Tuning a minibinder against a fungal NUDIX protein

The starting design is a 73-residue minibinder with three helices and a short strand, modelled against a NUDIX-domain-containing protein from Agaricomycetes. Every structure and change in binding described here is computed, not measured.

Target sequence: MSSSFSIAPALANFDVPLSTLTNSDDNAGKRLVVGVAIARRSASGHLPKVLLVQRASHEQLFPDMYELPGGKCESTDGTLLDTVARETFEETGYRVTRVVAEFPGFEYSTPKGDARQYNFIVTVDGGSDSNVDPTLDPKEHQAFAWVDDSEYKAYPMSEAMRLVVADALSAIVNVRRLDHA

Starting design: GVTYDDLNDDEKALYDLIQKLNAEARASAAANKGKNKNHKKKSLGQIIPEQELLELIKTYGAEEAQEIIDDYF

A model of the two together, with the target as the first chain:
């Protein structure tokens, strides 16, 4: 499925078998996770937006909190970018058209060991260039919001997720300037 | 709300483990801020607030609460 979307040249190091990343020295013994910033173009003169999804009220941890889509890699993902596309589709119904850029990730510890999250900006069919709404799985997420840099602070999020979303919005602006697209 | 003393021995062990991991994450984040800011940071993982963690563990017991935490992270 990696050939079903385009990949920005700067991301060539991710266009490798997932095992290459999981076996690297930086990632040895760590579970890989992705965060996905789905970018939506705004009308001329307006800030770009990113999609947040709201955790369902029945979730055992962080109910009702907004977050970026994302999730853990699976052994059947061909590349980490395939993980990005799979998680995006599963959680939002959108098909990724392009993986545009990486923005700062992080590591964290869990009872089962360390994890490393990589974060990517993507564009999606329907959602990025038009007002097609996502199709959420209500077992996992109950609502969505498209937010720009002036709006995201009004949404309930963990402190960690608030920093991630700020980085996503900053990166989306920078990509437009650097990419000249 | 739920306090640490409300927990049984297995529940306290889980609480203590998670708090140790949170303390390690905070220490790692402080070390990283002095060098290579925003580059391969450790400890920006999600920290479960103390009261939420106590309530989770008391509600579900040690075994199930650990599974919920593991599945989230």
């Amino acid at each position: 499925m990696s050939s079903s979307f385009s990949i920005a040249p700067a991301l060539a190091n991710f266009d490798v078998p997932l095992s290459t990343l999981t076996n690297s020295d930086d990632n040895a013994g760590k579970r890989l996770v992705v965060g996905v910033a789905i970018a939506r173009r705004s009308a001329s003169g307006h800030l770009p937006k990113v999609l947040l999804v709201q955790r369902a009220s029945h979730e055992q941890l962080f109910p009702d909190m907004y977050e970026l889509p994302g999730g853990k890699c699976e052994s059947t993902d061909g590349t980490l970018l395939d993980t990005v596309a799979r998680e995006t589709f599963e959680e939002t119904g959108y098909r990724v058209t392009r993986v545009v850029a990486e923005f700062p990730g992080f590591e964290y510890s869990t009872p089962k060991g360390d994890a490393r999250q990589y974060n990517f900006i993507v564009t999606v069919d329907g959602g990025s260039d038009s007002n097609v709404d996502p199709t959420l799985d209500p077992k996992e997420h109950q609502a969505f919001a498209w937010v720009d840099d002036s709006e995201y602070k009004a949404y309930p999020m963990s402190e960690a997720m608030r920093l991630v979303v700020a980085d996503a919005l900053s990166a989306i602006v920078n990509v437009r300037r650097l990419d000249h697209a | 709300g739920v306090t640490y003393d409300d927990l049984n021995d297995d529940e306290k062990a889980l609480y203590d483990l998670i708090q140790k991991l949170n303390a390690e994450a905070r220490a790692s984040a402080a070390a990283n801020k002095g060098k290579n800011k925003n580059h391969k940071k450790k400890s920006l993982g999600q920290i479960i607030p103390e009261q939420e963690l106590l309530e989770l563990i008391k509600t579900y017991g040690a075994e199930e609460a650990q599974e919920i935490i593991d599945d989230y992270f």

The binder's first helix lies against target residues S109 to P111, and its strand pairs with the backbone of target E107. Its second and third helices gather around target L61 and F62, while its last residue reaches target R31 and Y108. All mutations are in the binder, and this design is the first running best.

1. I68 touches target Q60 and L61, and F73 rests against target Y108 and T110. Do I to L at position 68 and F to E at position 73 make this a better binder? No, it is predicted to be no different. L68 keeps only target Q60, and E73 moves to target G71, giving up backbone hydrogen bonds to target R31 and Y108. New hydrogen bonds from binder D70 may compensate. Neither mutation is kept.

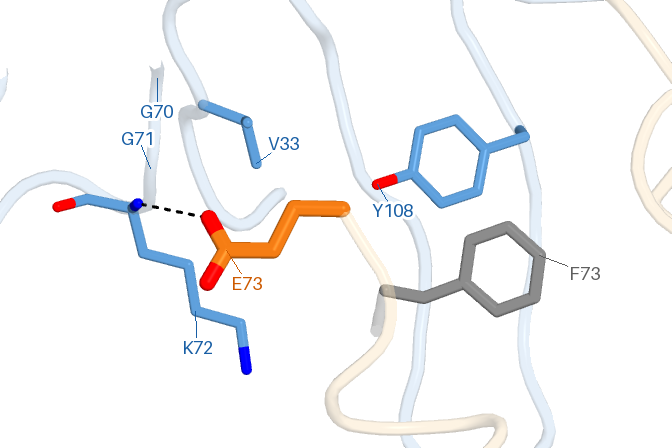
F to E at position 73 near target G71 and Y108, with the old side chain gray, the new one orange and target residues blue. The close-ups each come from a single predicted structure, whose polar contacts are dashed; the description keeps to bonds found in a majority of the models.

2. L21 lies against target S109 and T110, and L56 against target L61. Can I order L to V at position 21 and L to N at position 56 without worrying about losing binding? No, predicted binding drops sharply. The mutant cannot be placed reliably on the target. Shortening one leucine and making another polar may disturb the interface or the binder's fold.

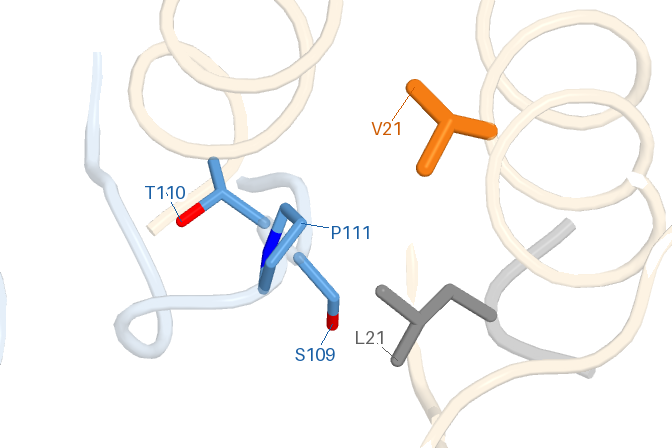
L to V at position 21, laid onto the earlier pose beside target S109, T110 and P111.

3. K41 pairs with the backbone of target E107, and L44 only grazes target A160 and L163. If K to F at position 41 and L to F at position 44 were the only differences from the running best, would binding remain the same? Yes, it is expected to stay about level. F41 spreads over target G105 to E107, R116 and Y118, and F44 meets target L163. The extra contact brings no clear benefit, and neither mutation is kept.

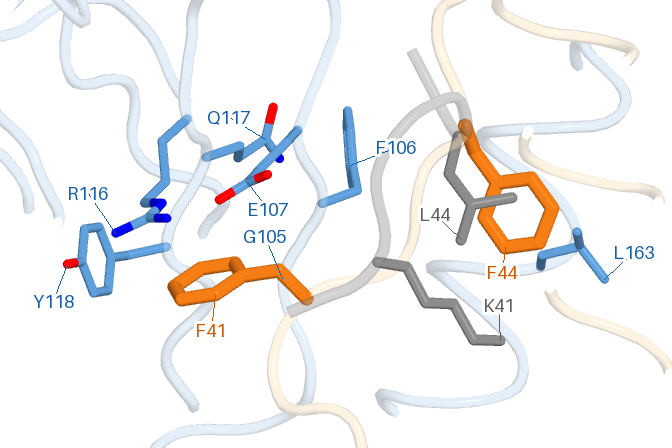
K to F at position 41 and L to F at position 44, with target F106, E107, R116, Y118 and L163.

4. S28 has no lasting contact with the target, and I69 touches target P111. Do S to R at position 28 and I to Y at position 69 make this a better binder? Yes, predicted binding improves, and this mutant becomes the running best. The long R28 side chain hydrogen-bonds to target S109, while the Y69 ring covers target T110 and P111. Greater reach at either position could explain the gain.

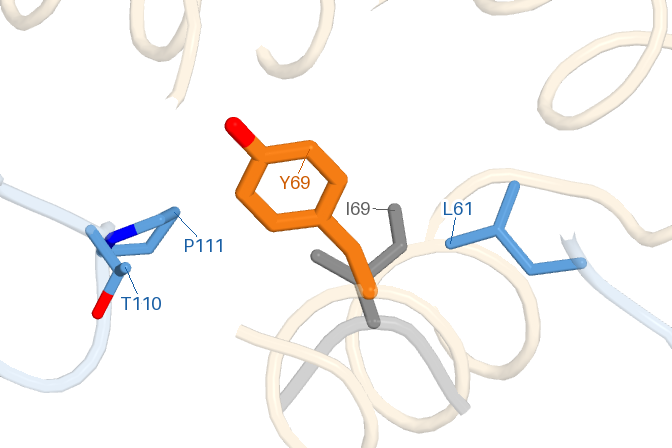
I to Y at position 69, with target L61, T110 and P111.

5. L21 now spans target S109 to P111, and E52 touches target F62. Can I order L to S at position 21 and E to Y at position 52 without risking binding? Yes, predicted binding holds steady. S21 reaches only target S109, but Y52 lies against target L61 and F62 and hydrogen-bonds to the latter's backbone. A loss and a gain may cancel, and the running best stands.

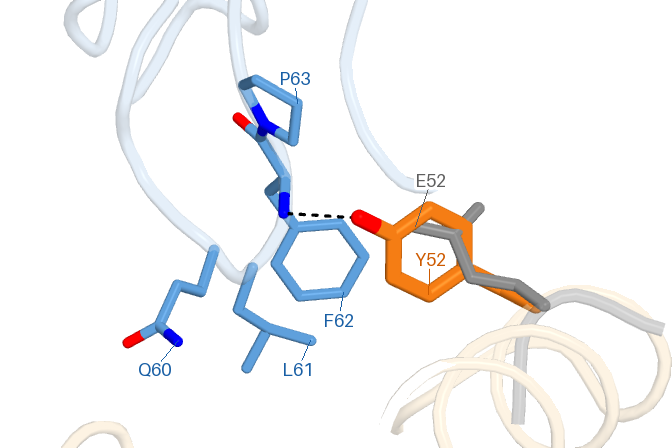
E to Y at position 52, beside target Q60 to P63.

6. Y69 covers target T110 and P111, and Y72 nestles among target R55, L61 and F62. If Y to S at position 69 and Y to V at position 72 were the only differences, would binding remain the same? No, it is predicted to fall steeply, and no dependable pose emerges. Removing both rings probably strips the third helix of much of its contact surface.

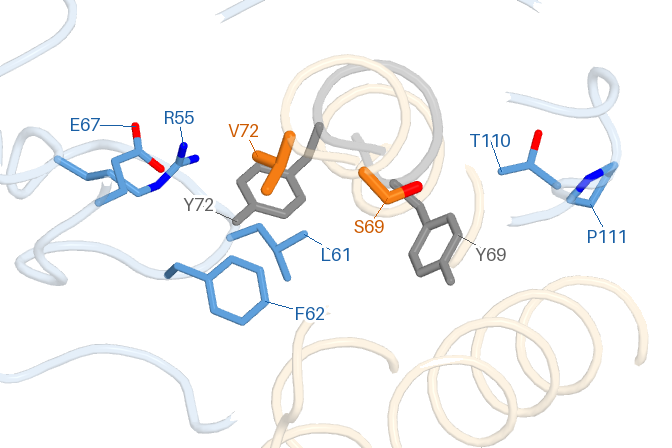
Y to S at position 69 and Y to V at position 72, with target R55, L61, F62, T110 and P111.

7. K41 lies along target F106 and E107, forming a salt bridge with the latter. Does K to V at position 41 make this a better binder? Yes, in the prediction it does, and V41 joins the running best. It touches both residues without the salt bridge, while binder K40 and K42 gain backbone hydrogen bonds to target G105. Valine favors an extended backbone, so it may steady the strand pairing.

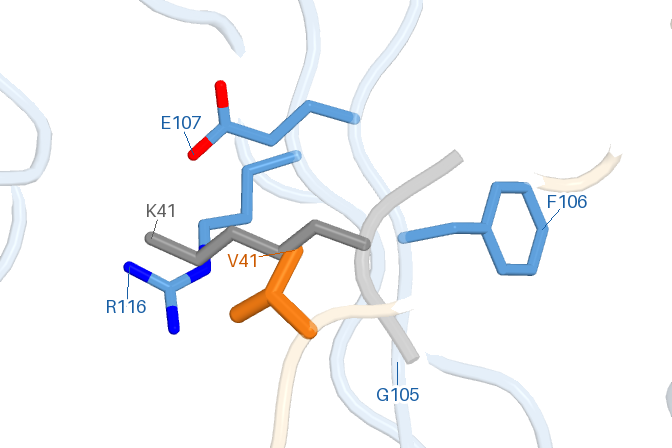
K to V at position 41, with target G105, F106, E107 and R116.

8. N22 brushes target S109. K42 touches target P104, pairs with the backbone of target G105 and forms a salt bridge with target D167. Can I safely order N to H at position 22 and K to S at position 42? No, binding is expected to drop. H22 remains peripheral, and S42 keeps only the backbone bond. Losing lysine's charge and reach is a plausible cause, though this pair does not isolate it.

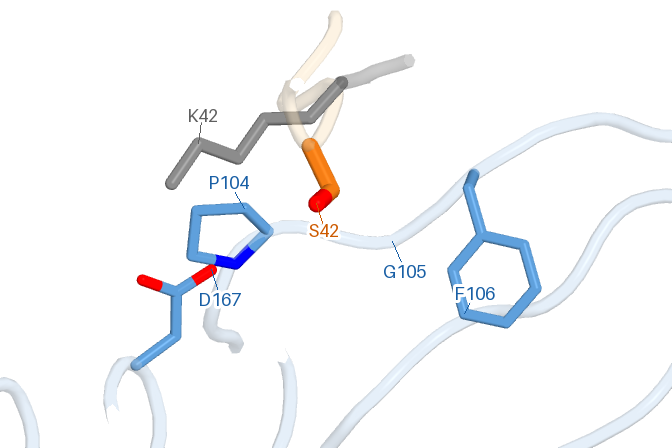
K to S at position 42, with target P104, G105 and D167.

9. L17 touches target P111, and Y72 sits among target R55, L61 and F62. With only L to F at position 17 and Y to R at position 72, would binding remain the same? No, modelled binding decreases. F17 still meets target P111. R72 gains a salt bridge to target E67, but leaves target F62 and brings its positive charge near target R55. That repulsion and the missing ring may outweigh the new bridge.

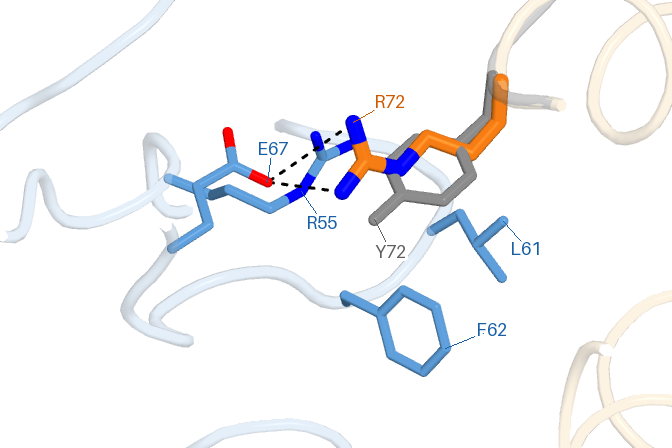
Y to R at position 72, with target R55, L61, F62 and E67.

10. L21 spans target S109 to P111, and L44 now contacts target F106, L163 and V164. Do L to M at position 21 and L to F at position 44 make this a better binder? No, it is predicted to be a far worse one. M21 keeps the same partners, and F44 trades target V164 for target A160. These contacts do not explain the loss, and F44 is tolerated in the different setting of mutant 3.

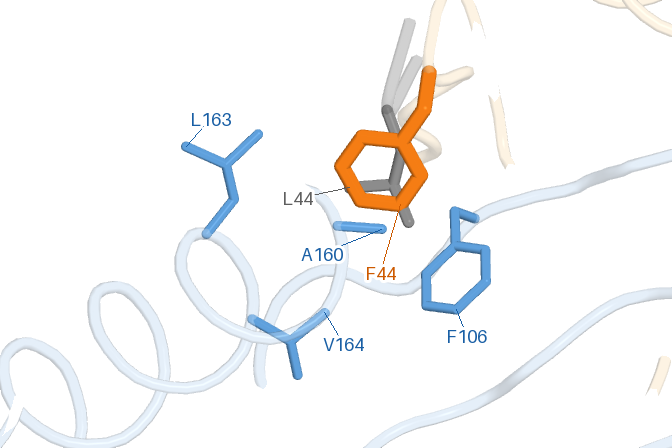
L to F at position 44, with target F106, A160, L163 and V164.

11. K42 still engages target P104, G105 and D167. Can I order K to F at position 42 without worrying about losing binding? No, computed binding drops. The ring settles against target F106, A160 and L163, and its backbone pairs with target E107. The salt bridge disappears, and binder L44 loses target F106 and L163, suggesting that the ring displaces a useful neighbor.

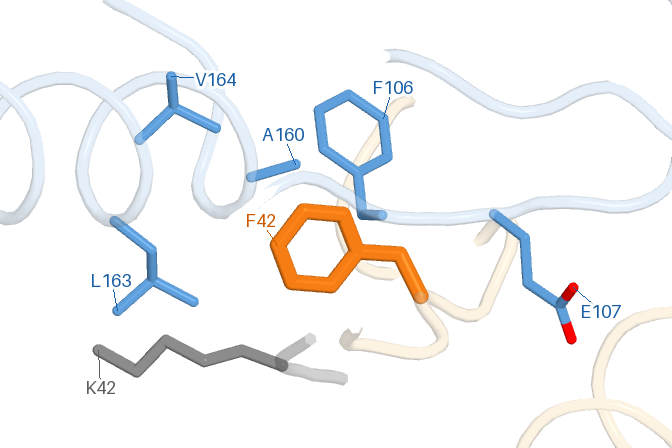
K to F at position 42, with target F106, E107, A160 and L163.

12. I47 touches target Y108, and Y69 covers target T110 and P111. If I to F at position 47 and Y to I at position 69 were the only differences, would binding remain the same? No, it is predicted to increase greatly, making this the running best. F47 lies against target F106 and A160, while I69 hardly reaches target P111. The strand shifts too: binder N38 and K40 gain backbone bonds to target G105 and E107, respectively, and binder K42 leaves target D167. Since position 69 loses contact, the new ring's fit on a hydrophobic patch is the likelier cause, though it is not tested alone.

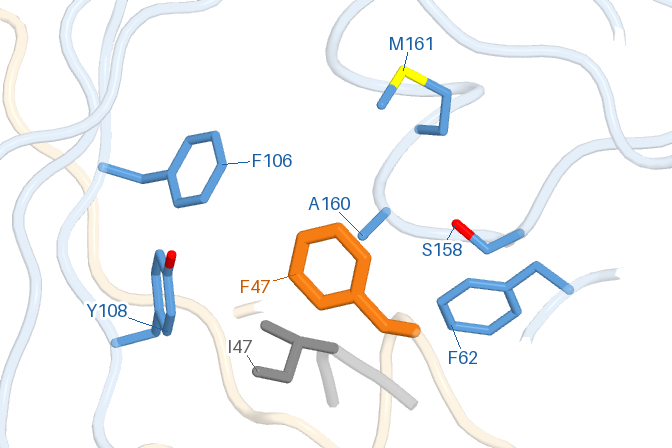
I to F at position 47, with target F106, Y108 and A160.

13. The D70 backbone hydrogen-bonds to target K72 and K112, while Y72 contacts target R55, L61 and F62 and hydrogen-bonds to target E67. Do D to Y at position 70 and Y to P at position 72 make this a better binder? No, predicted binding is far weaker. Y70 touches target R31 and K112, and P72 abandons the tyrosine's site for target Y108. Binder D71 and F73 also lose backbone bonds to the target, so proline may distort the helix end.

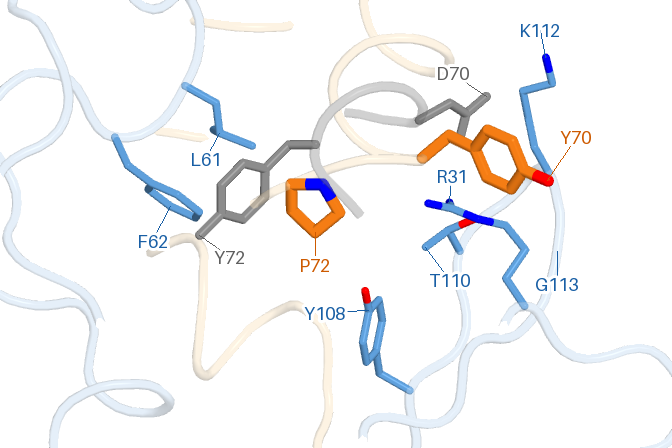
D to Y at position 70 and Y to P at position 72, with target R31, F62, Y108 and K112.

14. Q46 makes backbone hydrogen bonds with target E159 and A160, and F73 touches target F62, Y108 and T110. Can I order Q to Y at position 46 and F to L at position 73 without risking binding? No, a large drop is predicted. Y46 makes no persistent contact, L73 loses target F62, and binder F47 slips off target A160. Either mutation could contribute, with the loop's loosened hold a plausible cause.

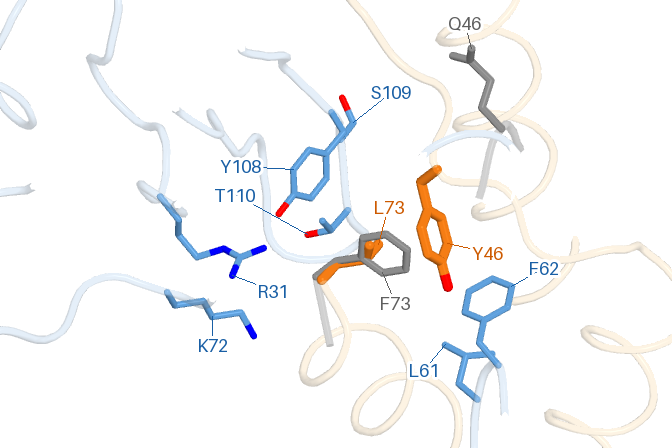
Q to Y at position 46 and F to L at position 73, with target R31, F62, Y108 and T110.

15. Q66 touches target P111, and F73 again lies against target F62, Y108 and T110. If Q to V at position 66 and F to L at position 73 were the only differences, would binding remain the same? Yes, it is predicted to stay about the same, and neither is kept. V66 touches target P111 and K112, and L73 retains target Y108 and T110. Leucine's acceptability here points toward Y46 as the main problem in mutant 14.

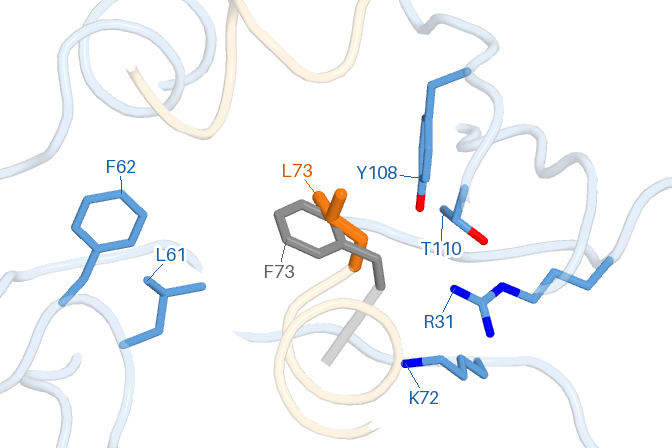
F to L at position 73, with target F62, Y108 and T110.

The best design overall is mutant 12, which has a confidently modelled interface and is predicted to bind far better than the start. It carries R28, V41 and F47, with position 69 back at isoleucine.

Final design: GVTYDDLNDDEKALYDLIQKLNAEARARAAANKGKNKNHKVKSLGQFIPEQELLELIKTYGAEEAQEIIDDYF

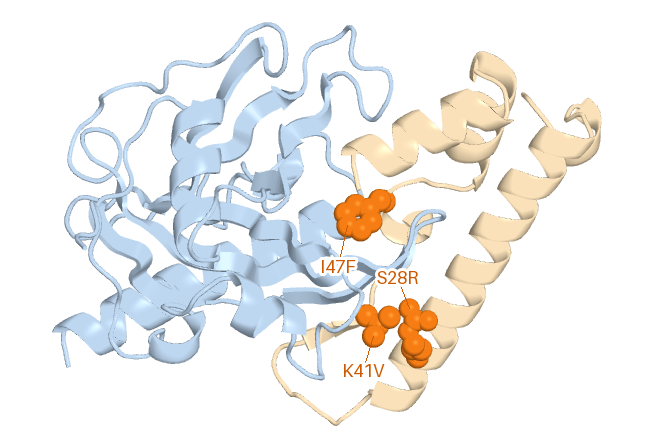
The final complex, with the target pale blue, the binder pale orange and side chains that differ from the start as orange spheres.

The predictions favor a binder that pairs a strand with target G105 to E107 and covers the nearby hydrophobic patches. On the binder, that means strand-friendly valine at 41, lysine at 42, phenylalanine at 47 against target F106 and A160, and tyrosine at 72 among target R55, L61 and F62. Arginine at 28 suits target E107 and S109, and glutamine at 46 is worth keeping where the loop meets target E159 and A160. Apart from 41 and 42, these preferences rest on paired mutations, as does the apparent tolerance at 73. The predictions disfavor a ring at 42 or 46, a small, positive or helix-breaking residue at 72, and the tested replacements of binder L21 together with L44 or L56.